# Reading a Nanobody Interface, One Substitution at a Time

The target is an antitoxin Xre/MbcA/ParS toxin-binding domain-containing protein from Betaproteobacteria, possibly a single domain of the full protein. The binder is a nanobody, a single antibody domain that makes contact mainly through three loops, CDR1, CDR2 and CDR3. Both chains are numbered sequentially from their first residue.

Target sequence: MARRKCEGVFSREESAKLLRLARVAARSAEVFEHLDLAIGWLKSPTAALGGVTPLSLIDTDIGADSVMDTLGRIEHSVFA

Starting nanobody: QVQLQESGGGLVQAGSSLRLACAATGSILRIINMGWYRQAPGKQRGMVAIINRRGDTNYADSVKGRFTISRDNAKNTVYLQMNSLKPEDTATYYCHAYVLLKIDGTFVDEDYWGQGTQVTVSS

Predicted structure:
Amino acid sequence: MARRKCEGVFSREESAKLLRLARVAARSAEVFEHLDLAIGWLKSPTAALGGVTPLSLIDTDIGADSVMDTLGRIEHSVFA
Amino acid sequence: QVQLQESGGGLVQAGSSLRLACAATGSILRIINMGWYRQAPGKQRGMVAIINRRGDTNYADSVKGRFTISRDNAKNTVYLQMNSLKPEDTATYYCHAYVLLKIDGTFVDEDYWGQGTQVTVSS
Repeated sequence: MARRKCEGVFSREESAKLLRLARVAARSAEVFEHLDLAIGWLKSPTAALGGVTPLSLIDTDIGADSVMDTLGRIEHSVFA
Repeated sequence: QVQLQESGGGLVQAGSSLRLACAATGSILRIINMGWYRQAPGKQRGMVAIINRRGDTNYADSVKGRFTISRDNAKNTVYLQMNSLKPEDTATYYCHAYVLLKIDGTFVDEDYWGQGTQVTVSS
């Protein structure tokens, strides 16, 4: 007799990815001031990220950090 | 395509004031920042002042307290108010914009430059 302890609940990695996505999405909406533009940016290739979509980078903390850095440059940059 | 149009340069005496303006036109999704750079003969182009969409600024040390950058959000125009001008401020002043566009489905952030306007400060 065996009873499964986990019934398809999110793994720690799946939960971390969901949190990164939520953070990036919320930040993008704030930066672009328009949800449709923010979603479009997240789903579109971006030259600043080497031609990949921001959405494809959130699988890792490092990738999500790159996306957050790019959003910061879009919002706050005062450097050449 | 993005174009920058500078105006307001000229010849003035030391201690005088001058105001530069730069208007950006074209298919722009977002102006990330705009600003002014200058280049004197025999020198490299250097940053003078930058302003972003939120109004945050960065100035070269040599102009702090004398120059003020400002922006008219409605007109995509940036201004440089130059007070207490010195002969050392003599240079070609270039408008710069760092902008976000979309080209063939790809978001691209690029630098654009104006043609430059001459500022000459006589003793």

Every structure below is a computer model, and every gain, loss or tie is likewise a computed estimate, not a measurement.

## The site

The target's surface here has three parts. One is a largely nonpolar helical patch with Val31, Phe32, Leu37, Gly40 and Trp41, and with the acidic Glu33 in a nearby loop. The second is the loop from Ser44 to Ala48. The third is a helix end, Arg73 to His76, running into the tail from Ser77 to Ala80.

In the starting model, binder Phe107 (CDR3) packs against Leu37, Gly40, Trp41, Ser44 and Thr46, while its backbone hydrogen-bonds with the backbones of Pro45 and Ala47. Binder Asn52 and Asn58 (CDR2) hydrogen-bond to the target backbone at His76 and Val78. Binder Arg53 forms a salt bridge with target Glu33, and its neighbour Arg54 forms one with Glu75. In CDR1, Ile32 packs on Ile74 and Asn33 hydrogen-bonds to Ser77.

Each trial modifies the best design so far, called the parent. Before reading on from a heading, try to guess the result.

## Trial 1: R54L

R54L: by prediction, a far better binder. It becomes the parent.

Position 54 is in CDR2, facing the target's helix end. Arg54 has a salt bridge with Glu75 and both a hydrogen bond and packing with His76. Leu54 gives up the polar bonds and simply packs on both residues. Elsewhere, binder Arg30 now also packs on Phe32. A likely reason is that leucine can pack here without the cost of stripping water from a charged group.

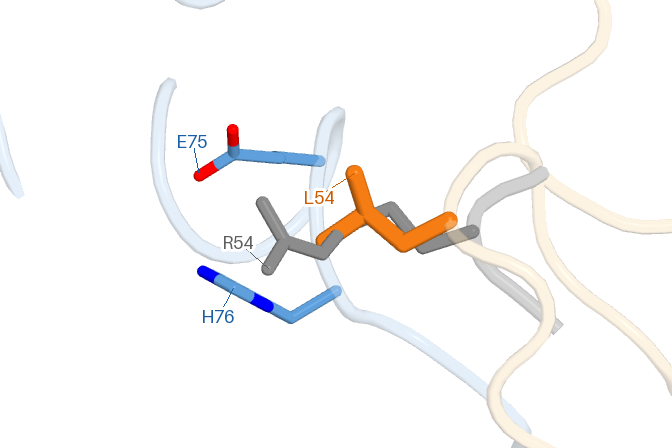
Close-up of R54L with target residues Glu75 and His76; the old side chain is gray, the new one orange and the target's residues blue. The close-ups each come from a single predicted structure, whose polar contacts are dashed; the discussion ignores those that don't recur across predictions.

## Trial 2: R30Y + K102Q

Checked in silico, R30Y + K102Q looks like a binder upgrade, and the pair is carried forward.

Arg30, in CDR1, hydrogen-bonds to the target backbone at Val31 and Phe32 and packs on Phe32. Tyr30 keeps the bond at Val31 and packs more widely, on Val31, Phe32, Leu37 and Ile74. In CDR3, Lys102 is only marginally in contact with Ser44, whereas Gln102 hydrogen-bonds to it. Tyrosine's aromatic ring probably suits this nonpolar patch, but the two changes are not tested apart.

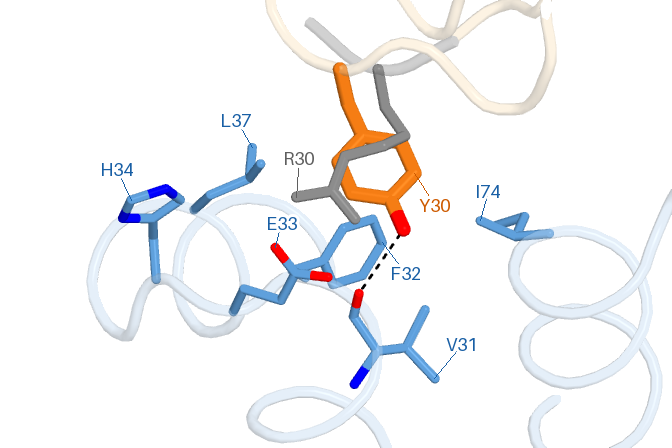
Close-up of R30Y with target residues Val31, Phe32, Glu33, His34, Leu37 and Ile74.

## Trial 3: I103R

The effect of I103R on predicted binding is neutral. The parent stays as it is.

Position 103 is in CDR3, but neither Ile103 nor Arg103 holds a steady contact with the target. A side chain that does not engage the target has little direct way to alter binding, which probably explains the tie.

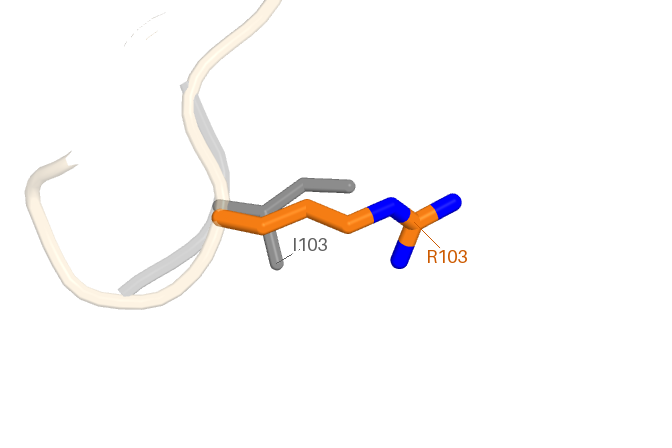
Close-up of I103R, where no target residue is close enough to be drawn.

## Trial 4: N52S + D111E

Variant N52S + D111E → predicted affinity loss, and a large one. The parent is kept.

Asn52, in CDR2, hydrogen-bonds to the backbone of target His76 and packs on Val78. Ser52 only packs on His76. In CDR3, Asp111 sits at the fringe of Ala80, and Glu111 has no steady contact. Binder Asp56 gains a hydrogen bond to His76, but Asn33 loses one to Ser77 and His96 no longer packs on Ala80. Serine's shorter side chain may not reach what asparagine reaches, though D111E could contribute too.

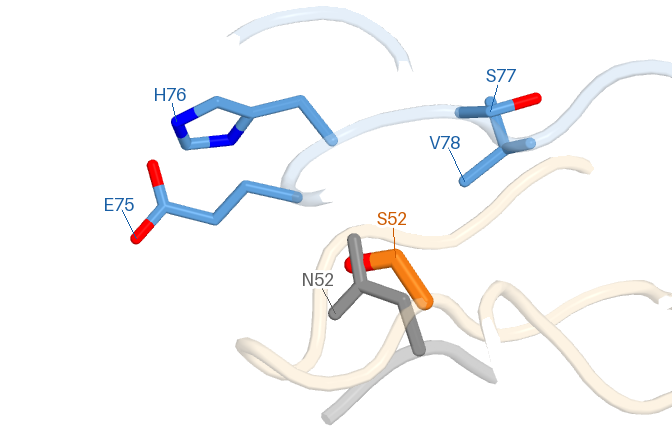
Close-up of N52S with target residues Glu75, His76, Ser77 and Val78.

## Trial 5: R53Y + N58Y

Binder with R53Y + N58Y: expected to be a far weaker hit than the parent, which remains in place.

Both positions are in CDR2. In the parent, Arg53 forms a salt bridge with target Glu33, and Asn58 hydrogen-bonds to the backbone of Val78 while packing on it. The variant's model is too uncertain for its new contacts to be read. One plausible factor is that tyrosine, normally uncharged, cannot replace arginine's salt bridge. How much each substitution costs is unknown.

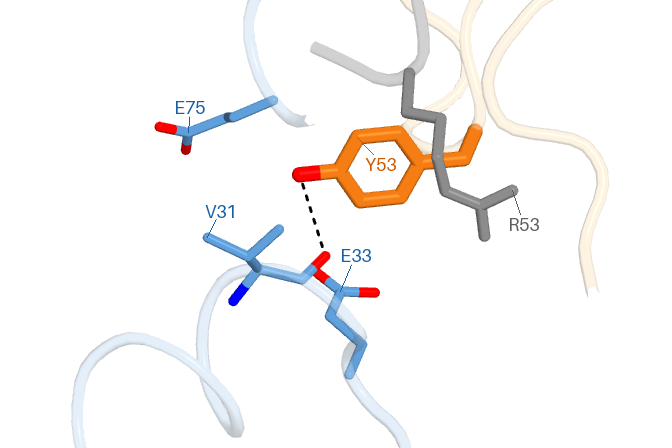
Close-up of R53Y with target residues Val31, Glu33 and Glu75.

## Trial 6: L54R

Summary line: L54R and predicted binding to the target. Direction: downward, by a plain margin. Leu54 stays.

This restores the starting residue at position 54, now beside Tyr30 and Gln102. Leu54 packs on Glu75 and His76; Arg54 packs on Glu75 and forms a salt bridge with it, but loses His76. As in the first trial, leucine is favored even though arginine offers the more obvious charge pairing. The cost of burying a charge again fits as an explanation.

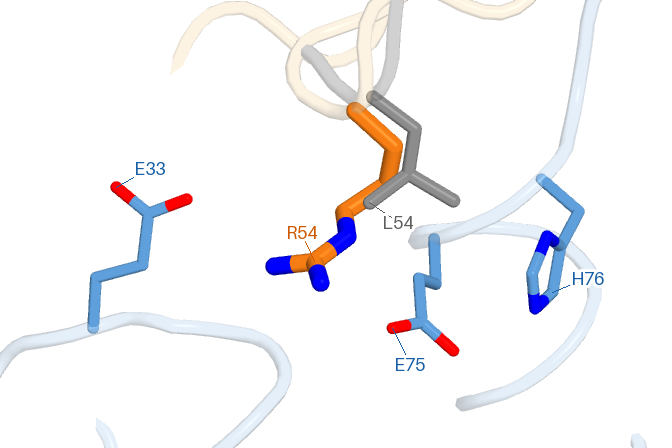
Close-up of L54R with target residues Glu33, Glu75 and His76.

## Trial 7: N52T + F107Y

N52T + F107Y: a much worse binder, according to the prediction. The parent does not change.

Asn52 bonds to the His76 backbone and packs on Val78. Phe107, in CDR3, packs across Leu37, Gly40, Trp41, Ser44 and Thr46. The modelled placement of the variant is not reliable enough to say what Thr52 or Tyr107 touches. Tyrosine is phenylalanine plus a polar hydroxyl, which may fit poorly among those contacts, but N52T could equally be responsible.

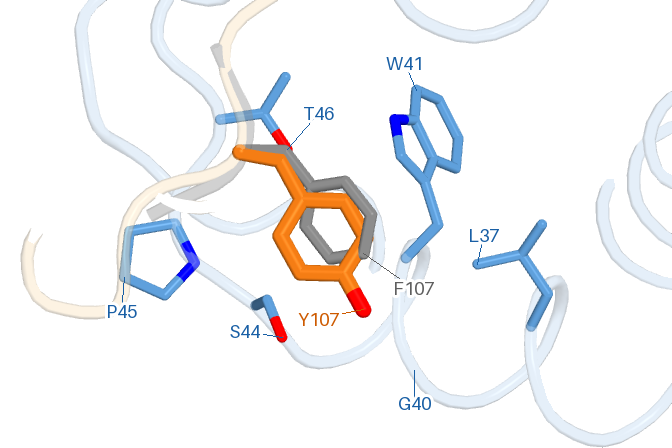
Close-up of F107Y with target residues Leu37, Gly40, Trp41, Ser44, Pro45 and Thr46.

## Trial 8: Y30I + V108D

Checked in silico, Y30I + V108D looks like a severe binder downgrade. Tyr30 and Val108 are retained.

Ile30 still packs on target Phe32, Leu37 and Ile74, but loses Val31, both the packing and the hydrogen bond to its backbone. Isoleucine has no hydroxyl, so its side chain cannot make that bond. In CDR3, Val108 lies at the edge of Ala47, and Asp108 packs on it. Binder Arg53 even gains a bond to the Val31 backbone. These modest shifts do not fully account for so large a predicted loss.

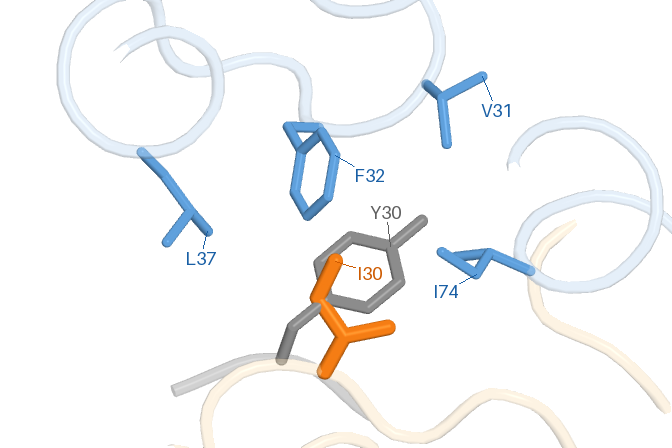
Close-up of Y30I with target residues Val31, Phe32, Leu37 and Ile74.

## Trial 9: N58E + T106F

The effect of N58E + T106F on predicted binding is strongly detrimental, so the parent stands.

Asn58 bonds to the Val78 backbone and packs on that residue; Glu58 has no steady contact. In CDR3, Thr106 packs on Pro45, Thr46 and Ala47, while Phe106 packs on Pro45 and Gly51. Binder Ile50 also loses Phe79. Phenylalanine's bulk may disturb the fit against the target loop, but the loss of asparagine's contacts is just as reasonable a suspect.

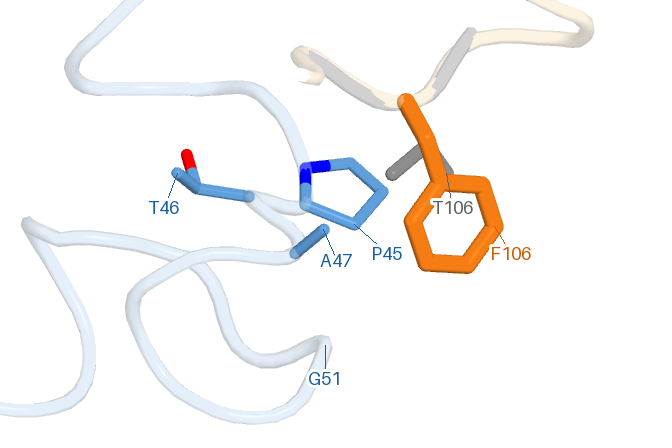
Close-up of T106F with target residues Pro45, Thr46, Ala47 and Gly51.

## Trial 10: N52R + Y98H

Variant N52R + Y98H → predicted affinity loss, again large. Neither substitution is kept.

Arg52 gives up His76 and Val78 for salt bridges with Glu33 and Glu75 and a bond to the Val31 backbone. In CDR3, Tyr98 only grazes Ser77 and Phe79, whereas His98 bonds to Ser77 and to the Ile74 backbone and packs on Ile74. Meanwhile the whole binder shifts on the target, and Tyr30 loses its contacts with Val31 and Ile74. On paper the new contacts look rich, and the contact list does not explain the poor result.

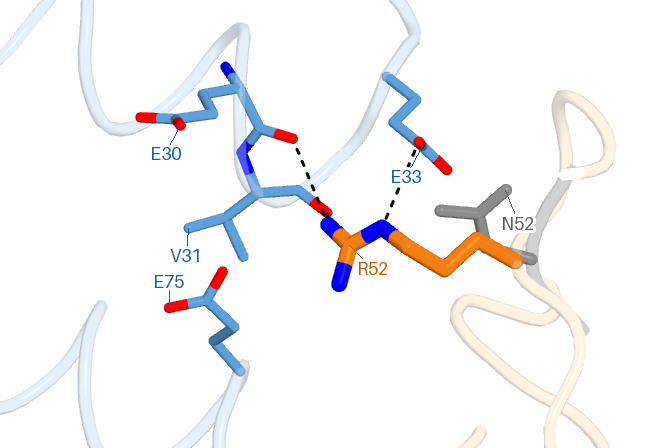
Close-up of N52R, with the old binder laid onto the new pose, and target residues Glu30, Val31, Glu33 and Glu75.

## Trial 11: F107L

Binder with F107L: predicted to be a far weaker hit than the running best, which keeps Phe107.

This substitution is tested alone, so the result belongs to it. Leu107 still packs on Trp41, Ser44 and Thr46, and the backbone bonds with Pro45 and Ala47 survive. Contact with Leu37 and Gly40 disappears, as does the hydrogen bond from binder Gln102 to Ser44. Leucine lacks phenylalanine's broad aromatic ring, which probably leaves this patch less well covered.

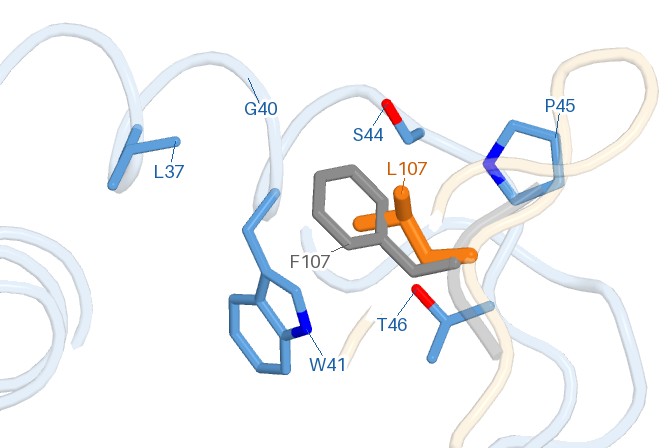
Close-up of F107L with target residues Leu37, Gly40, Trp41, Ser44, Pro45 and Thr46.

## Trial 12: L54N + Y98W

Summary line: L54N + Y98W and predicted binding to the target. Direction: steeply downward. The parent is unchanged.

Leu54 packs on Glu75 and His76, but Asn54 has only marginal contact with Glu33 and Glu75. Trp98 gains packing on Ser77. The CDR1 contacts rearrange: Ile32 gains a backbone bond to Ser77, while Asn33 loses its bond to the Phe79 backbone. Ile50 loses Phe79 as well. Asparagine is polar and offers little nonpolar surface for packing, a likely handicap at 54, though Trp98 may share the blame.

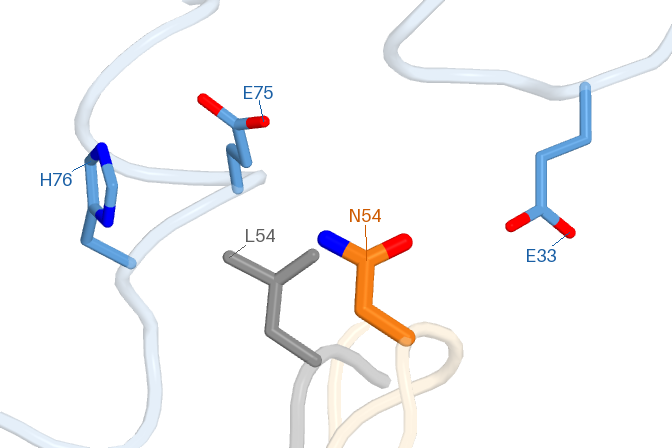
Close-up of L54N with target residues Glu33, Glu75 and His76.

## Trial 13: L29R + R53Y

L29R + R53Y: a far worse binder in the computed comparison. Both parent residues stay.

Leu29, in CDR1, packs on target Leu37, and Arg53 holds its salt bridge with Glu33. The variant's pose is too doubtful to show what replaces them. Putting a charged arginine where leucine meets leucine is probably unfavorable, but R53Y also removes a charge partner for Glu33, and the two effects cannot be separated.

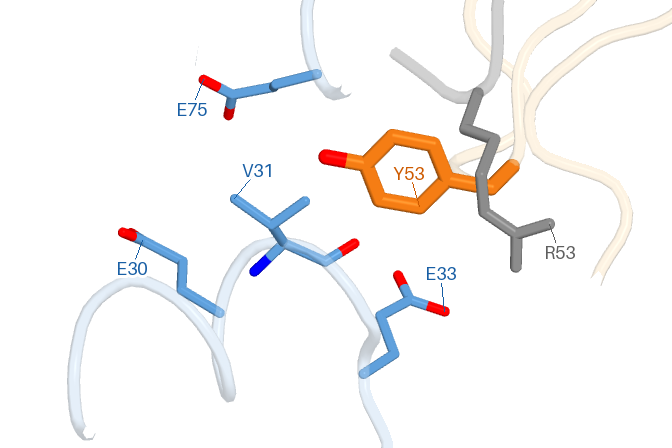
Close-up of R53Y with target residues Glu30, Val31, Glu33 and Glu75.

## Trial 14: Y98R + D109E

Checked in silico, Y98R + D109E looks like a binder upgrade, and this variant becomes the parent.

Both positions are in CDR3. Asp109 has no steady contact, while Glu109 forms a salt bridge with target Arg73. Arg98 replaces a tyrosine that only skims Ser77 and Phe79, and it lies near Arg73, a pairing of like charges. Asn33 loses a hydrogen bond with Ser77, and Thr106 loses Ala47. The opposite charges of Glu109 and Arg73 offer the likeliest reason for the gain, though the pair is not split.

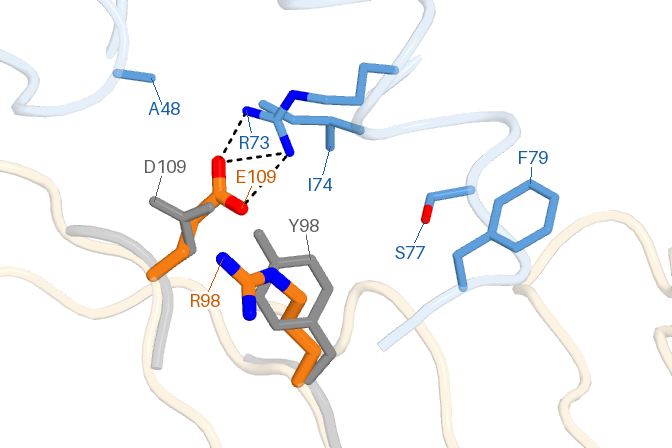
Close-up of Y98R and D109E with target residues Ala48, Arg73, Ile74, Ser77 and Phe79.

## Trial 15: N52T + E109L

The effect of N52T + E109L on predicted binding is heavily detrimental. Asn52 and Glu109 remain.

The parent's Asn52 bonds to the His76 backbone and packs on Val78, and its Glu109 pairs with target Arg73. No trustworthy placement emerges for either new side chain. Leucine carries no charge, so it cannot keep the salt bridge with Arg73; that may contribute, alongside whatever N52T costs.

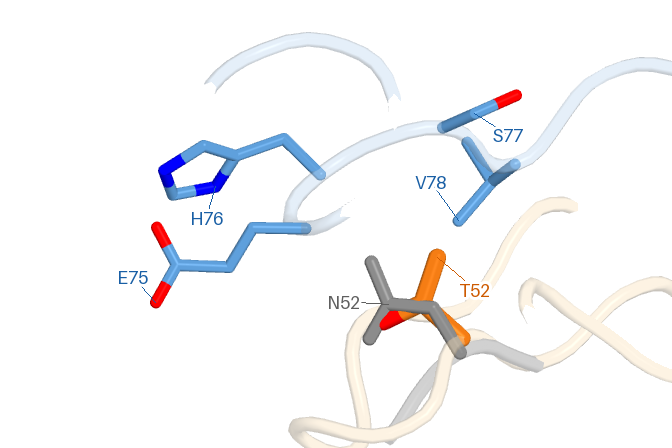
Close-up of N52T, with the variant laid onto the earlier design's pose, and target residues Glu75, His76, Ser77 and Val78.

## Trial 16: N33T + R53Y

Variant N33T + R53Y → predicted affinity loss, a large one, and the parent holds.

Asn33, in CDR1, hydrogen-bonds to the target backbone at Ser77 and Phe79; Thr33 only packs on Ser77. This time Tyr53 can be placed: it packs on Glu33, without the salt bridge. Leu54 gains packing on Glu33 and Thr106 on Ala47, but Tyr30 loses Val31 and Ile74, and Ile50 loses Phe79. The missing charge pair at Glu33 probably matters, though N33T may weigh as much.

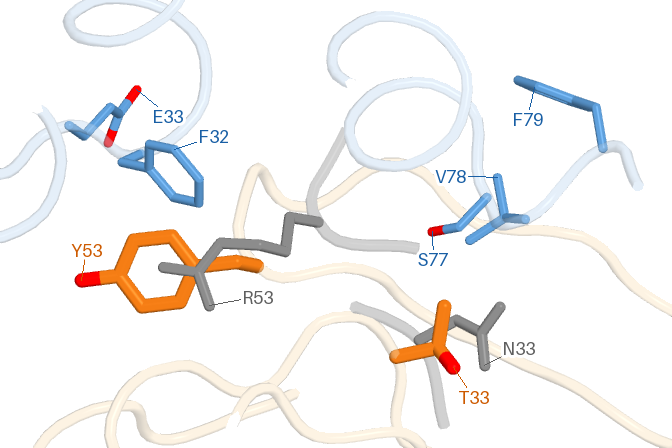
Close-up of N33T and R53Y with target residues Phe32, Glu33, Ser77, Val78 and Phe79.

## Trial 17: Y30M + I32Y

Binder with Y30M + I32Y: predicted to be a weaker hit than the parent, by a plain rather than a large margin.

Met30 packs only on Phe32, giving up Val31, Leu37, Ile74 and the bond to the Val31 backbone. Tyr32 packs on Ile74, just as Ile32 does. Further off, the Gln102 bond to Ser44 and the Glu109 salt bridge with Arg73 both vanish. Methionine has neither an aromatic ring nor a hydroxyl, which probably explains much of what is lost at position 30.

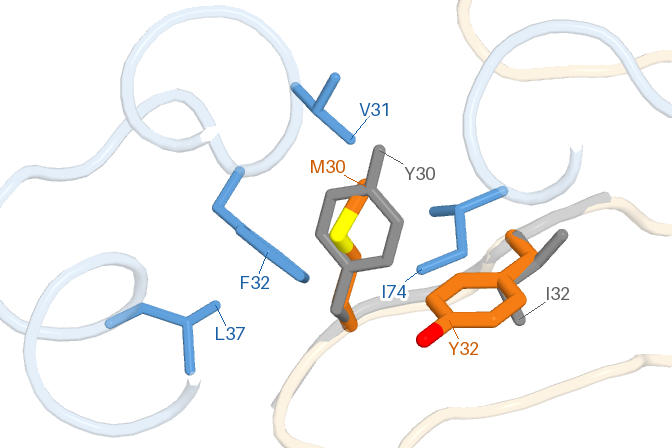
Close-up of Y30M and I32Y with target residues Val31, Phe32, Leu37 and Ile74.

## The overall best

The best design is the one from Trial 14. It carries R54L, R30Y, K102Q, Y98R and D109E, and is predicted to bind far better than the starting nanobody.

Final design: QVQLQESGGGLVQAGSSLRLACAATGSILYIINMGWYRQAPGKQRGMVAIINRLGDTNYADSVKGRFTISRDNAKNTVYLQMNSLKPEDTATYYCHARVLLQIDGTFVEEDYWGQGTQVTVSS

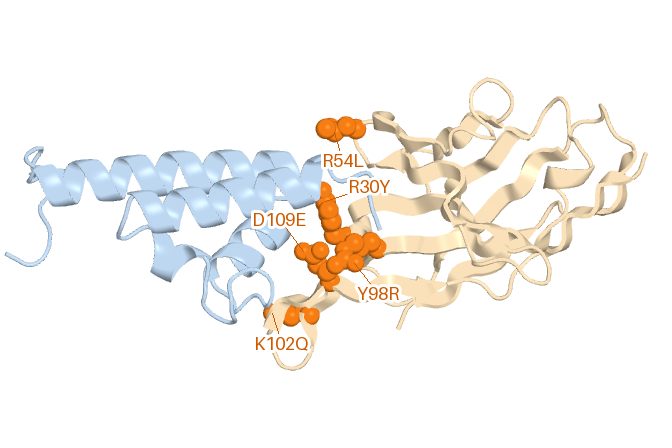
The whole final complex, with the target pale blue, the binder pale orange and the side chains that differ from the start shown as orange spheres.

## What this target wants from a binder

The predictions favor an aromatic, nonpolar anchor at binder position 107, over Leu37, Gly40 and Trp41. Phenylalanine is the residue to keep: leucine alone is costly, and tyrosine fares badly in company with N52T. Position 30 favors tyrosine, which combines ring packing with a bond to the Val31 backbone; isoleucine and methionine both fall short, each alongside a second change.

At the helix end, position 54 favors leucine. Arginine is worse there in a direct test, despite its salt bridge, and asparagine does poorly in a joint one. The lesson is that an available charge partner does not guarantee a gain.

Charge does seem useful elsewhere. Arginine at 53 pairs with Glu33, and all three variants with tyrosine there are predicted far worse, though always with a partner substitution. Glutamate at 109, opposite Arg73, arrives with a gain shared with Y98R.

Along the tail, asparagines at 33, 52 and 58 bond to the target's backbone. Every replacement tried at these positions accompanies a large predicted loss, but none is tested alone, so keeping them is the cautious choice rather than a proven rule. Position 103, which does not touch the target steadily, appears free to vary, at least to arginine.

What to avoid, then, is shrinking the aromatic anchor, trading the asparagines for new contacts that look attractive on paper, and placing charge at 54.